Tuning a minibinder against cytidine deaminase

The binder covers a patch of cytidine deaminase where the enzyme's first helix lies beside a pair of strands near the end of its chain. The helix offers acidic and hydrophobic side chains, while one of the strands and a nearby loop are rich in small residues such as glycine.

The target sequence: MPTPADLFEAAAAARARSYSPYSRFKVGAAIRAEDGTVHAGCNVENAAYPQGQCAEATAIGAMVMAGAKRIVEIAVVGGDAGSGLLCTPCGGCRQRIREFAGPDTPIHVFDAGGAGRSFTLGELLPHSFGPDNLGF

The starting minibinder, 92 residues long: SDELAIRRMRRLAEEDLRRDPKLTVLMPLVLGDRVVLFVIVDGRLLEIPVVGLDPKRPGSTVRIRVNDDWSVNLFVNSKGRFVFWGKKNPNQ

The two are predicted to dock like this:
Amino acid sequence: MPTPADLFEAAAAARARSYSPYSRFKVGAAIRAEDGTVHAGCNVENAAYPQGQCAEATAIGAMVMAGAKRIVEIAVVGGDAGSGLLCTPCGGCRQRIREFAGPDTPIHVFDAGGAGRSFTLGELLPHSFGPDNLGF
Amino acid sequence: SDELAIRRMRRLAEEDLRRDPKLTVLMPLVLGDRVVLFVIVDGRLLEIPVVGLDPKRPGSTVRIRVNDDWSVNLFVNSKGRFVFWGKKNPNQ
């Protein structure tokens, strides 16, 4: 049973709960943590746009609240079904993922219909700053 | 905001994809028991007959090597719909 498909389903379910009245662009994310648990989140827009929260950050918050501290796999679902619009994590969310993940960590991006592409964190954020740069 | 960051990410992701060979996988077409995968690679449309997949059986899965650089994974979910994703092949 392929793990990207399981995470797609969780991220798609989270996407359906998006609070996106301003852009109408719904995003969901699902994280598999080191302990095998899955944590999901959706984007939460704000009228003061810089105060919005991406789906990836919401899912990371849920993971940390549950006591997990490492991302082993993540899926993001953003574009409408059949659009082929693959909503890769933004630069800020790539850095947030980096805090909990290594360069080989898979990041799967799908539209809502299940069309996707897999990346590694290293492909999306080469030469990144992380905890190891501070001796951790 | 996340929305402004998302818009900037789309722009950066599109630039990254333009630097690498672009892979676009279209919805697989089912013709009876046959499945045909349509892939756009380097601006060319490929039509790939899928062997070893039962489109009517949930849990059926196959990995198809498209070329030296790309493979596509195809999975039939519990609702009978396709989940599919492209991935770069590892270097030898």

All structures and changes in binding here are predictions, not measurements. Each mutant is built on, and compared with, the best design so far, called the working design. Swaps always refer to binder residues.

Q: Does Trp70Tyr/Trp85Phe improve the fit with the target?

A: No, predicted binding worsens. Two strand tryptophans become smaller aromatics, but neither the start nor this mutant can be placed reliably on the target, so contacts cannot explain the decline. The start remains the working design.

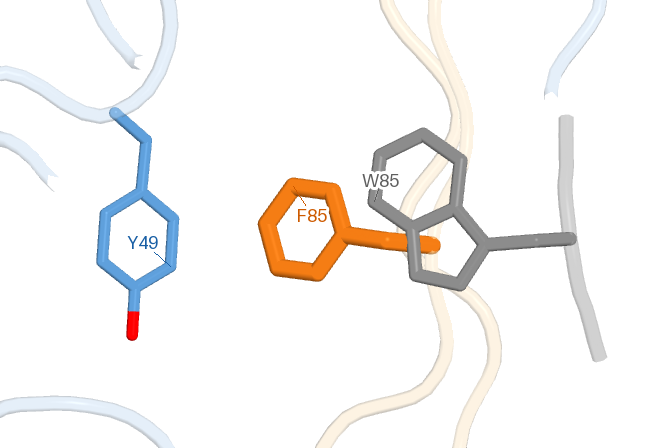
Trp85Phe with target Tyr49, the old binder overlaid on the new pose, showing the old side chain in gray, the new in orange and target residues in blue. In every panel, a dashed line is a polar contact in that particular model; the text goes by what most predictions agree on, which may be fewer bonds.

Q: How does Leu12Arg/Val25Ile affect binding?

A: Favourably: modelled binding improves. The binder now takes a defined position, with Ile25, on its first strand, grazing target Gly116. Arg12, on its first helix, finds no consistent partner. Either swap could be responsible, and both are kept.

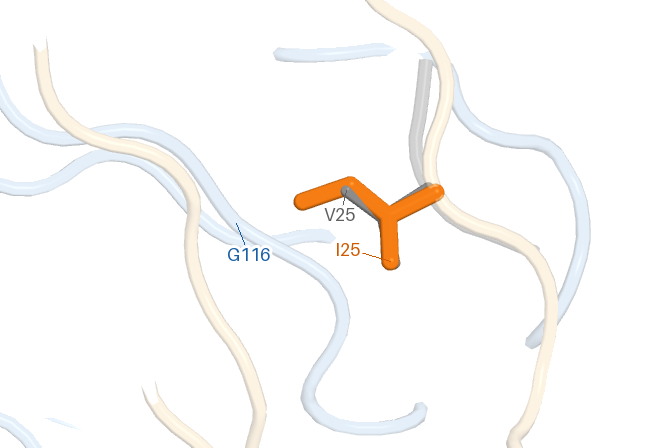
Val25Ile with target Gly116.

Q: Is Thr61Val/Trp85Leu a help, a hindrance, or neither?

A: A major hindrance, by prediction. Thr61, on the binder's fourth strand, only brushes target Pro2, whereas Trp85, on the sixth, rests against target Pro4, Phe110 and Gly116. The mutant has no reliable placement. Losing the broad ring seems the likelier cause, though the swaps are not separated here. Both are dropped.

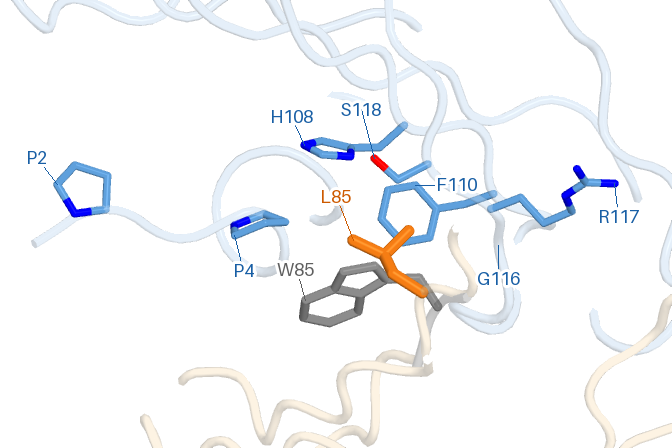
Trp85Leu with target residues including Pro4, Phe110 and Gly116.

Q: If we introduce Trp85Val, should we expect the binder to improve?

A: No, expect a steep decline. This swap alone leaves the binder without a clear position. Valine is hydrophobic, but probably too small to span target Pro4, Phe110 and Gly116 as tryptophan's flat double ring does. Trp85 stays.

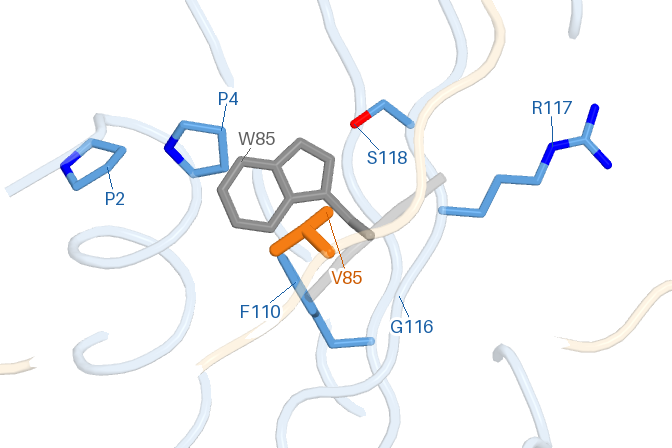
Trp85Val overlaid on the earlier pose, with target Pro4, Phe110 and Gly116.

Q: Is the Phe75Tyr/Trp85Ser version a better binder than the working design?

A: No, it is predicted to be far poorer. Phe75, on the binder's fifth strand, lies against target Pro2 and Ala5. With a hydroxyl added there and a small polar serine at 85, no dependable complex emerges. Given the valine result, losing tryptophan could be explanation enough, so tyrosine's effect is unknown. Neither swap is kept.

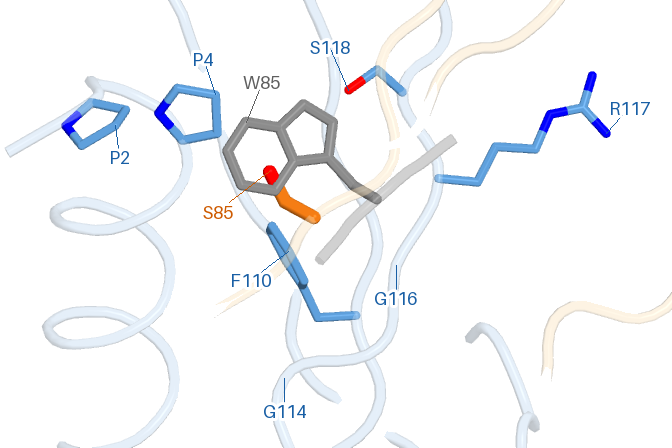
Trp85Ser overlaid on the earlier pose, with target Pro4, Phe110 and Gly116.

Q: Does Lys88Ile make the interface more complementary?

A: No, computed binding worsens sharply. Lys88, on the binder's sixth strand, lightly touches target Arg117 and Glu123, and the mutant's position is uncertain. A flexible amine may suit this charged edge better than a hydrophobic branch, although such faint contacts hardly explain so large a fall. Lysine stays.

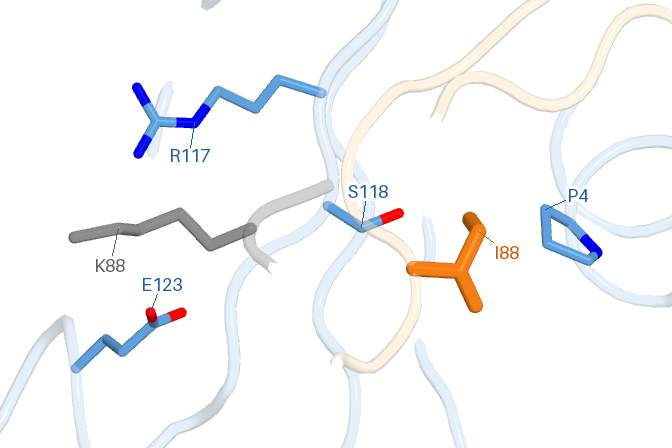
Lys88Ile overlaid on the earlier pose, with target Arg117 and Glu123.

Q: What is the effect of Asp16Ile/Asn77Ser/Phe84Ala on binding?

A: Favourable: predicted binding improves. Ile16, on the binder's helix, skims target Gly82 and Ser83, where aspartate had no lasting contact. Ser77, on the fifth strand, keeps asparagine's hydrogen bond to target Glu9 and also nestles against it. Ala84, on the sixth, gives up the ring's packing against target Gly114 and Ala115 but retains backbone hydrogen bonds to Gly114 and Gly116.

The binder also shifts, bringing its Ile25, Met27 and Phe75 against target Ala115, Gly113 and Thr3, respectively. Smaller side chains may let it settle closer, but no single swap can take the credit. All three carry forward.

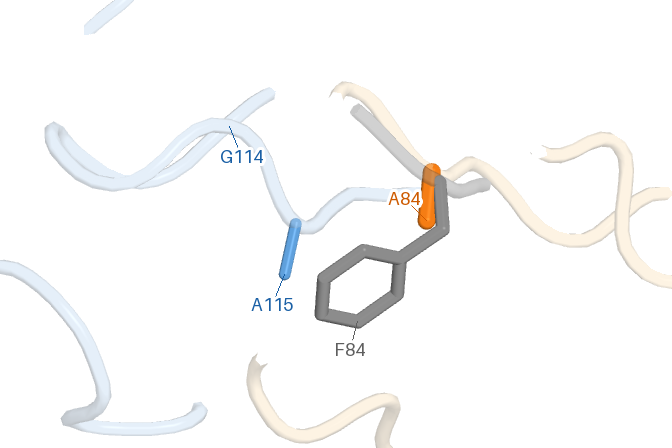
Phe84Ala with target Gly114 and Ala115.

Q: What is the verdict on Gly86Trp: help, hindrance, or neither?

A: A predicted hindrance. This sixth-strand position keeps its backbone hydrogen bonds to target Gly116 and Ser118, and the new ring leans on target Arg117. However, binder Ile25 and Met27 lose their packing against target Ala115 and Gly113, suggesting that the bulky ring nudges the first strand away. The swap is dropped.

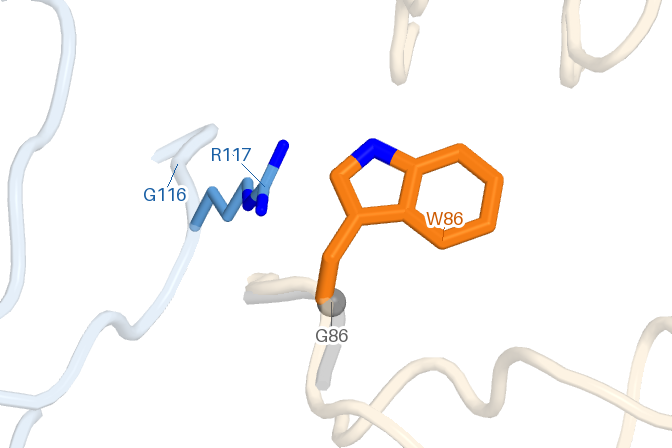
Gly86Trp with target Gly116 and Arg117.

Q: Should we expect an improvement from Ser77Leu?

A: No, expect a large decline. Serine hydrogen-bonds to target Glu9 and sits snugly against it, while the mutant cannot be placed with confidence. Leucine's side chain cannot make that bond and probably crowds the acid. Ser77 stays.

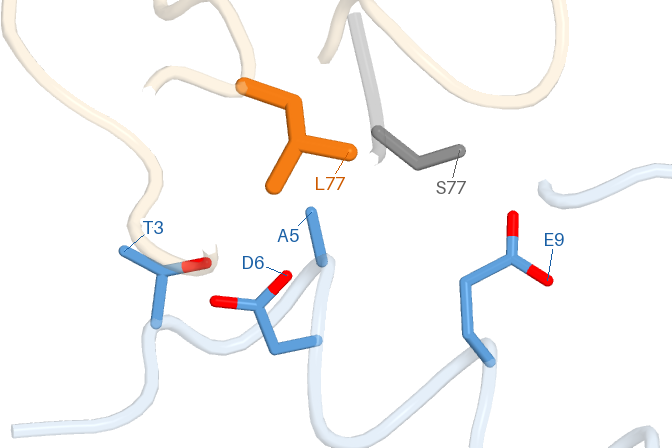
Ser77Leu overlaid on the earlier pose, with target Ala5, Asp6 and Glu9.

Q: Does the Phe75Gln version bind better than the working design?

A: Yes, it is modelled as the better binder. Phenylalanine lay against target Thr3 and Ala5. Glutamine keeps the Ala5 contact and hydrogen-bonds to that residue's backbone, plausibly because backbone groups in a helix's first turn lack their usual partners. Nearby, binder Ser77 now meets target Ala5, and the backbone of binder Ser78 hydrogen-bonds to target Asp6. Gln75 is adopted.

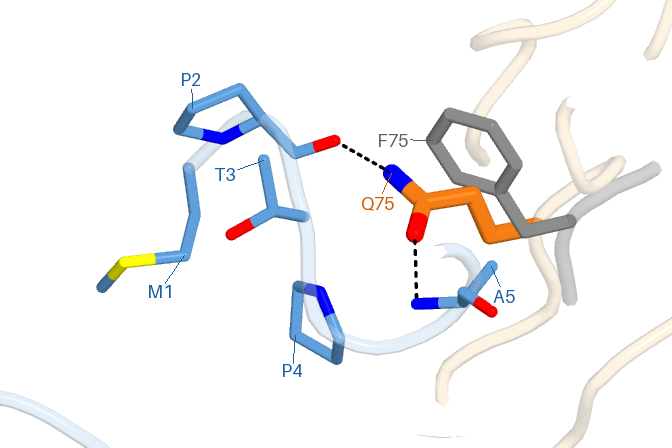
Phe75Gln with target residues Met1 to Ala5.

Q: Does Gly86Ile improve complementarity with the target?

A: Yes, predicted binding improves. The backbone bonds to target Gly116 and Ser118 persist, isoleucine rests on target Arg117, and binder Pro28 gains contact with target Ala115. Tryptophan reached the same arginine, so the difference is probably size: isoleucine adds packing without costing contacts elsewhere. It joins the working design.

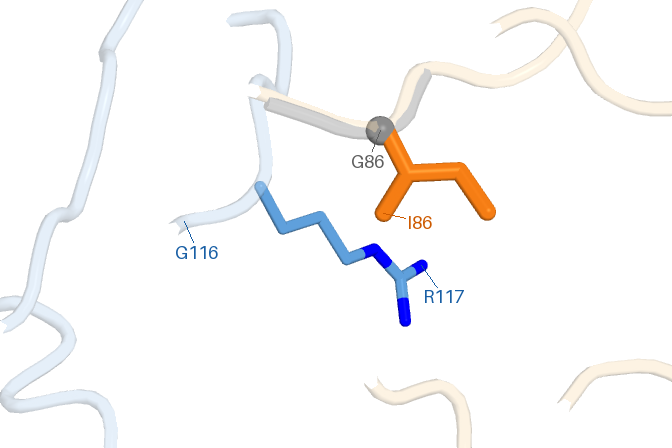
Gly86Ile with target Gly116 and Arg117.

Q: How would you characterise the effect of Gln75Met?

A: Neutral: computed binding is about the same. Methionine trades the hydrogen bond to target Ala5 for packing across Thr3, Pro4 and Ala5. That bond therefore seems dispensable, and a slender, flexible side chain may be what matters. Gln75 is retained.

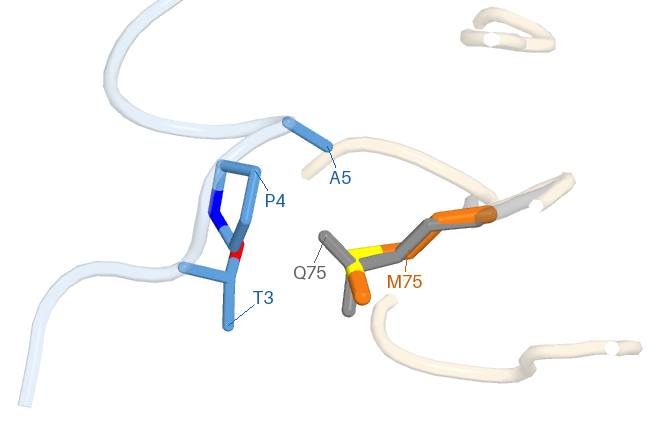
Gln75Met with target Thr3, Pro4 and Ala5.

Q: Does Arg12Met help, hinder, or do neither?

A: Neither, really, in the prediction. By now binder Arg12 hydrogen-bonds to the backbone of target Gly82, while methionine makes no stable contact. That bond to a loop apparently adds little. The working design is unchanged.

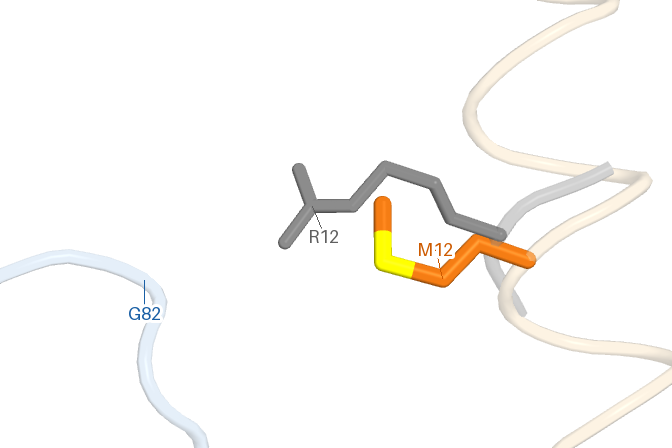
Arg12Met with target Gly82.

Q: If we introduce Leu26Ala, should the binder improve?

A: Yes, improvement is expected. Leu26, on the binder's first strand, only grazed target Ala115 and Gly116, whereas alanine forms a backbone-to-backbone hydrogen bond with Gly116. Binder Thr24 now meets target Arg117, and binder Ile25 reaches target Gly84 and Leu86. In exchange, binder Arg12 loses its bond to target Gly82, and binder Val83 its packing against target Gly114. Trimming the side chain probably lets the backbones approach. Ala26 is kept.

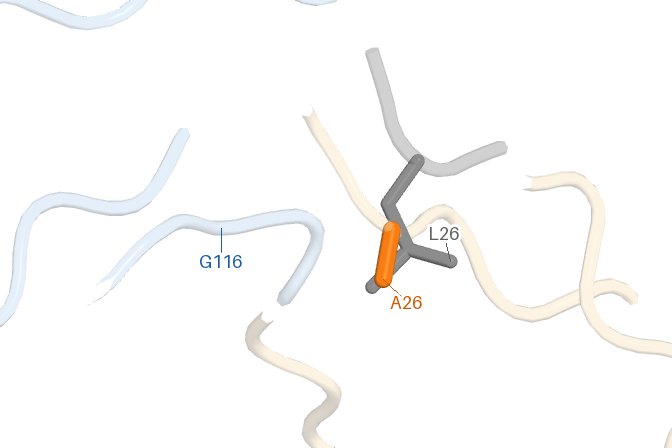
Leu26Ala with target Gly116.

Q: Is the Arg12Thr/Thr24Asp version a better binder than the working design?

A: No, they are predicted to be on par. Threonine at 12 brushes target Gly82, as arginine does. Asp24, in a binder loop, keeps the contact with target Arg117 and adds a salt bridge, which may only repay the cost of drawing both charges out of water. Neither swap is adopted.

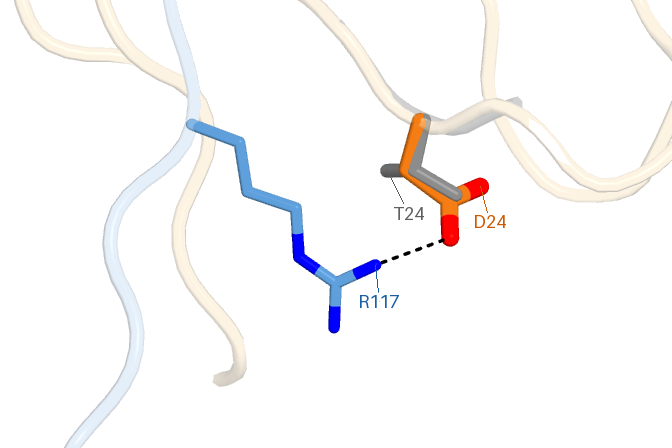
Thr24Asp with target Arg117.

Q: Does Arg12Lys improve the fit at the interface?

A: No, modelled binding is essentially unchanged. Both side chains are long and positive, and both merely skim target Gly82. Arg12 stays.

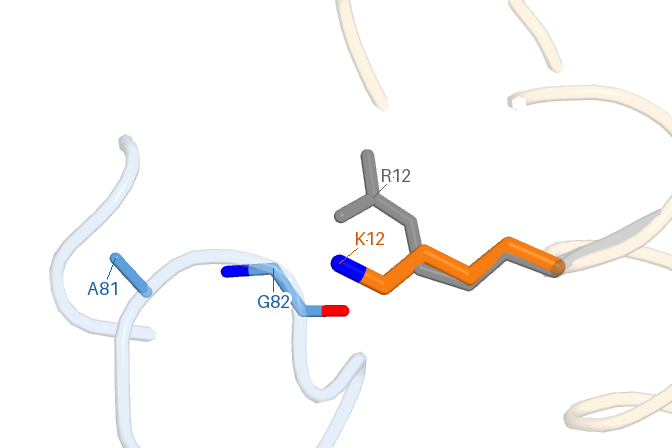
Arg12Lys with target Ala81 and Gly82.

The best design overall carries Leu12Arg/Asp16Ile/Val25Ile/Leu26Ala/Phe75Gln/Asn77Ser/Phe84Ala/Gly86Ile. It is predicted to bind far better than the start, with a confidently modelled interface.

Its sequence: SDELAIRRMRRRAEEILRRDPKLTIAMPLVLGDRVVLFVIVDGRLLEIPVVGLDPKRPGSTVRIRVNDDWSVNLQVSSKGRFVAWIKKNPNQ

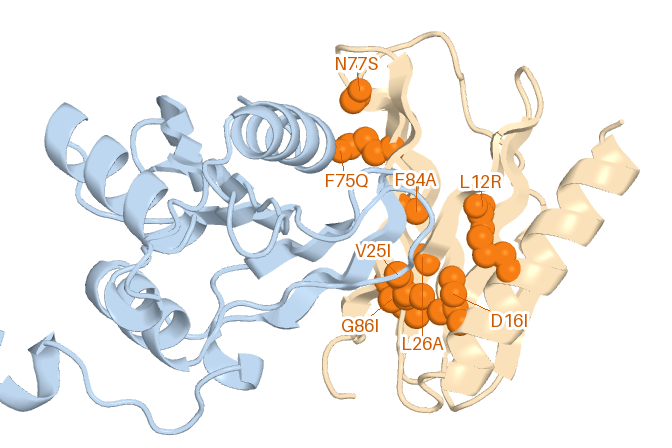
The whole final complex, with the target in pale blue, the binder in pale orange and side chains that differ from the start as orange spheres.

The predictions favour a binder that pairs backbone to backbone with the target strand from Gly114 to Ser118, here through binder positions 26, 84 and 86. Alanine suits 26 and fits at 84, though it was never tried alone there, while 86 prefers a medium hydrophobic side chain to either glycine or tryptophan. Binder Trp85 appears to be the anchor, spreading its ring over target Pro4, Phe110 and that strand, while binder Ile25 and Val83 add packing nearby.

Against the target's helix, the predictions favour a flexible glutamine or methionine at binder position 75 and a small hydrogen-bond donor at 77. The target's acids find polar partners: Glu9 pairs with binder Ser77 and Arg81, and Asp6 with binder Ser78. On the binder, position 12 tolerates variety, and a salt bridge from 24 brings no evident gain. The swaps to avoid are those that shrink Trp85, put a bulky ring at 86, or place a branched hydrophobic side chain at 77 or 88.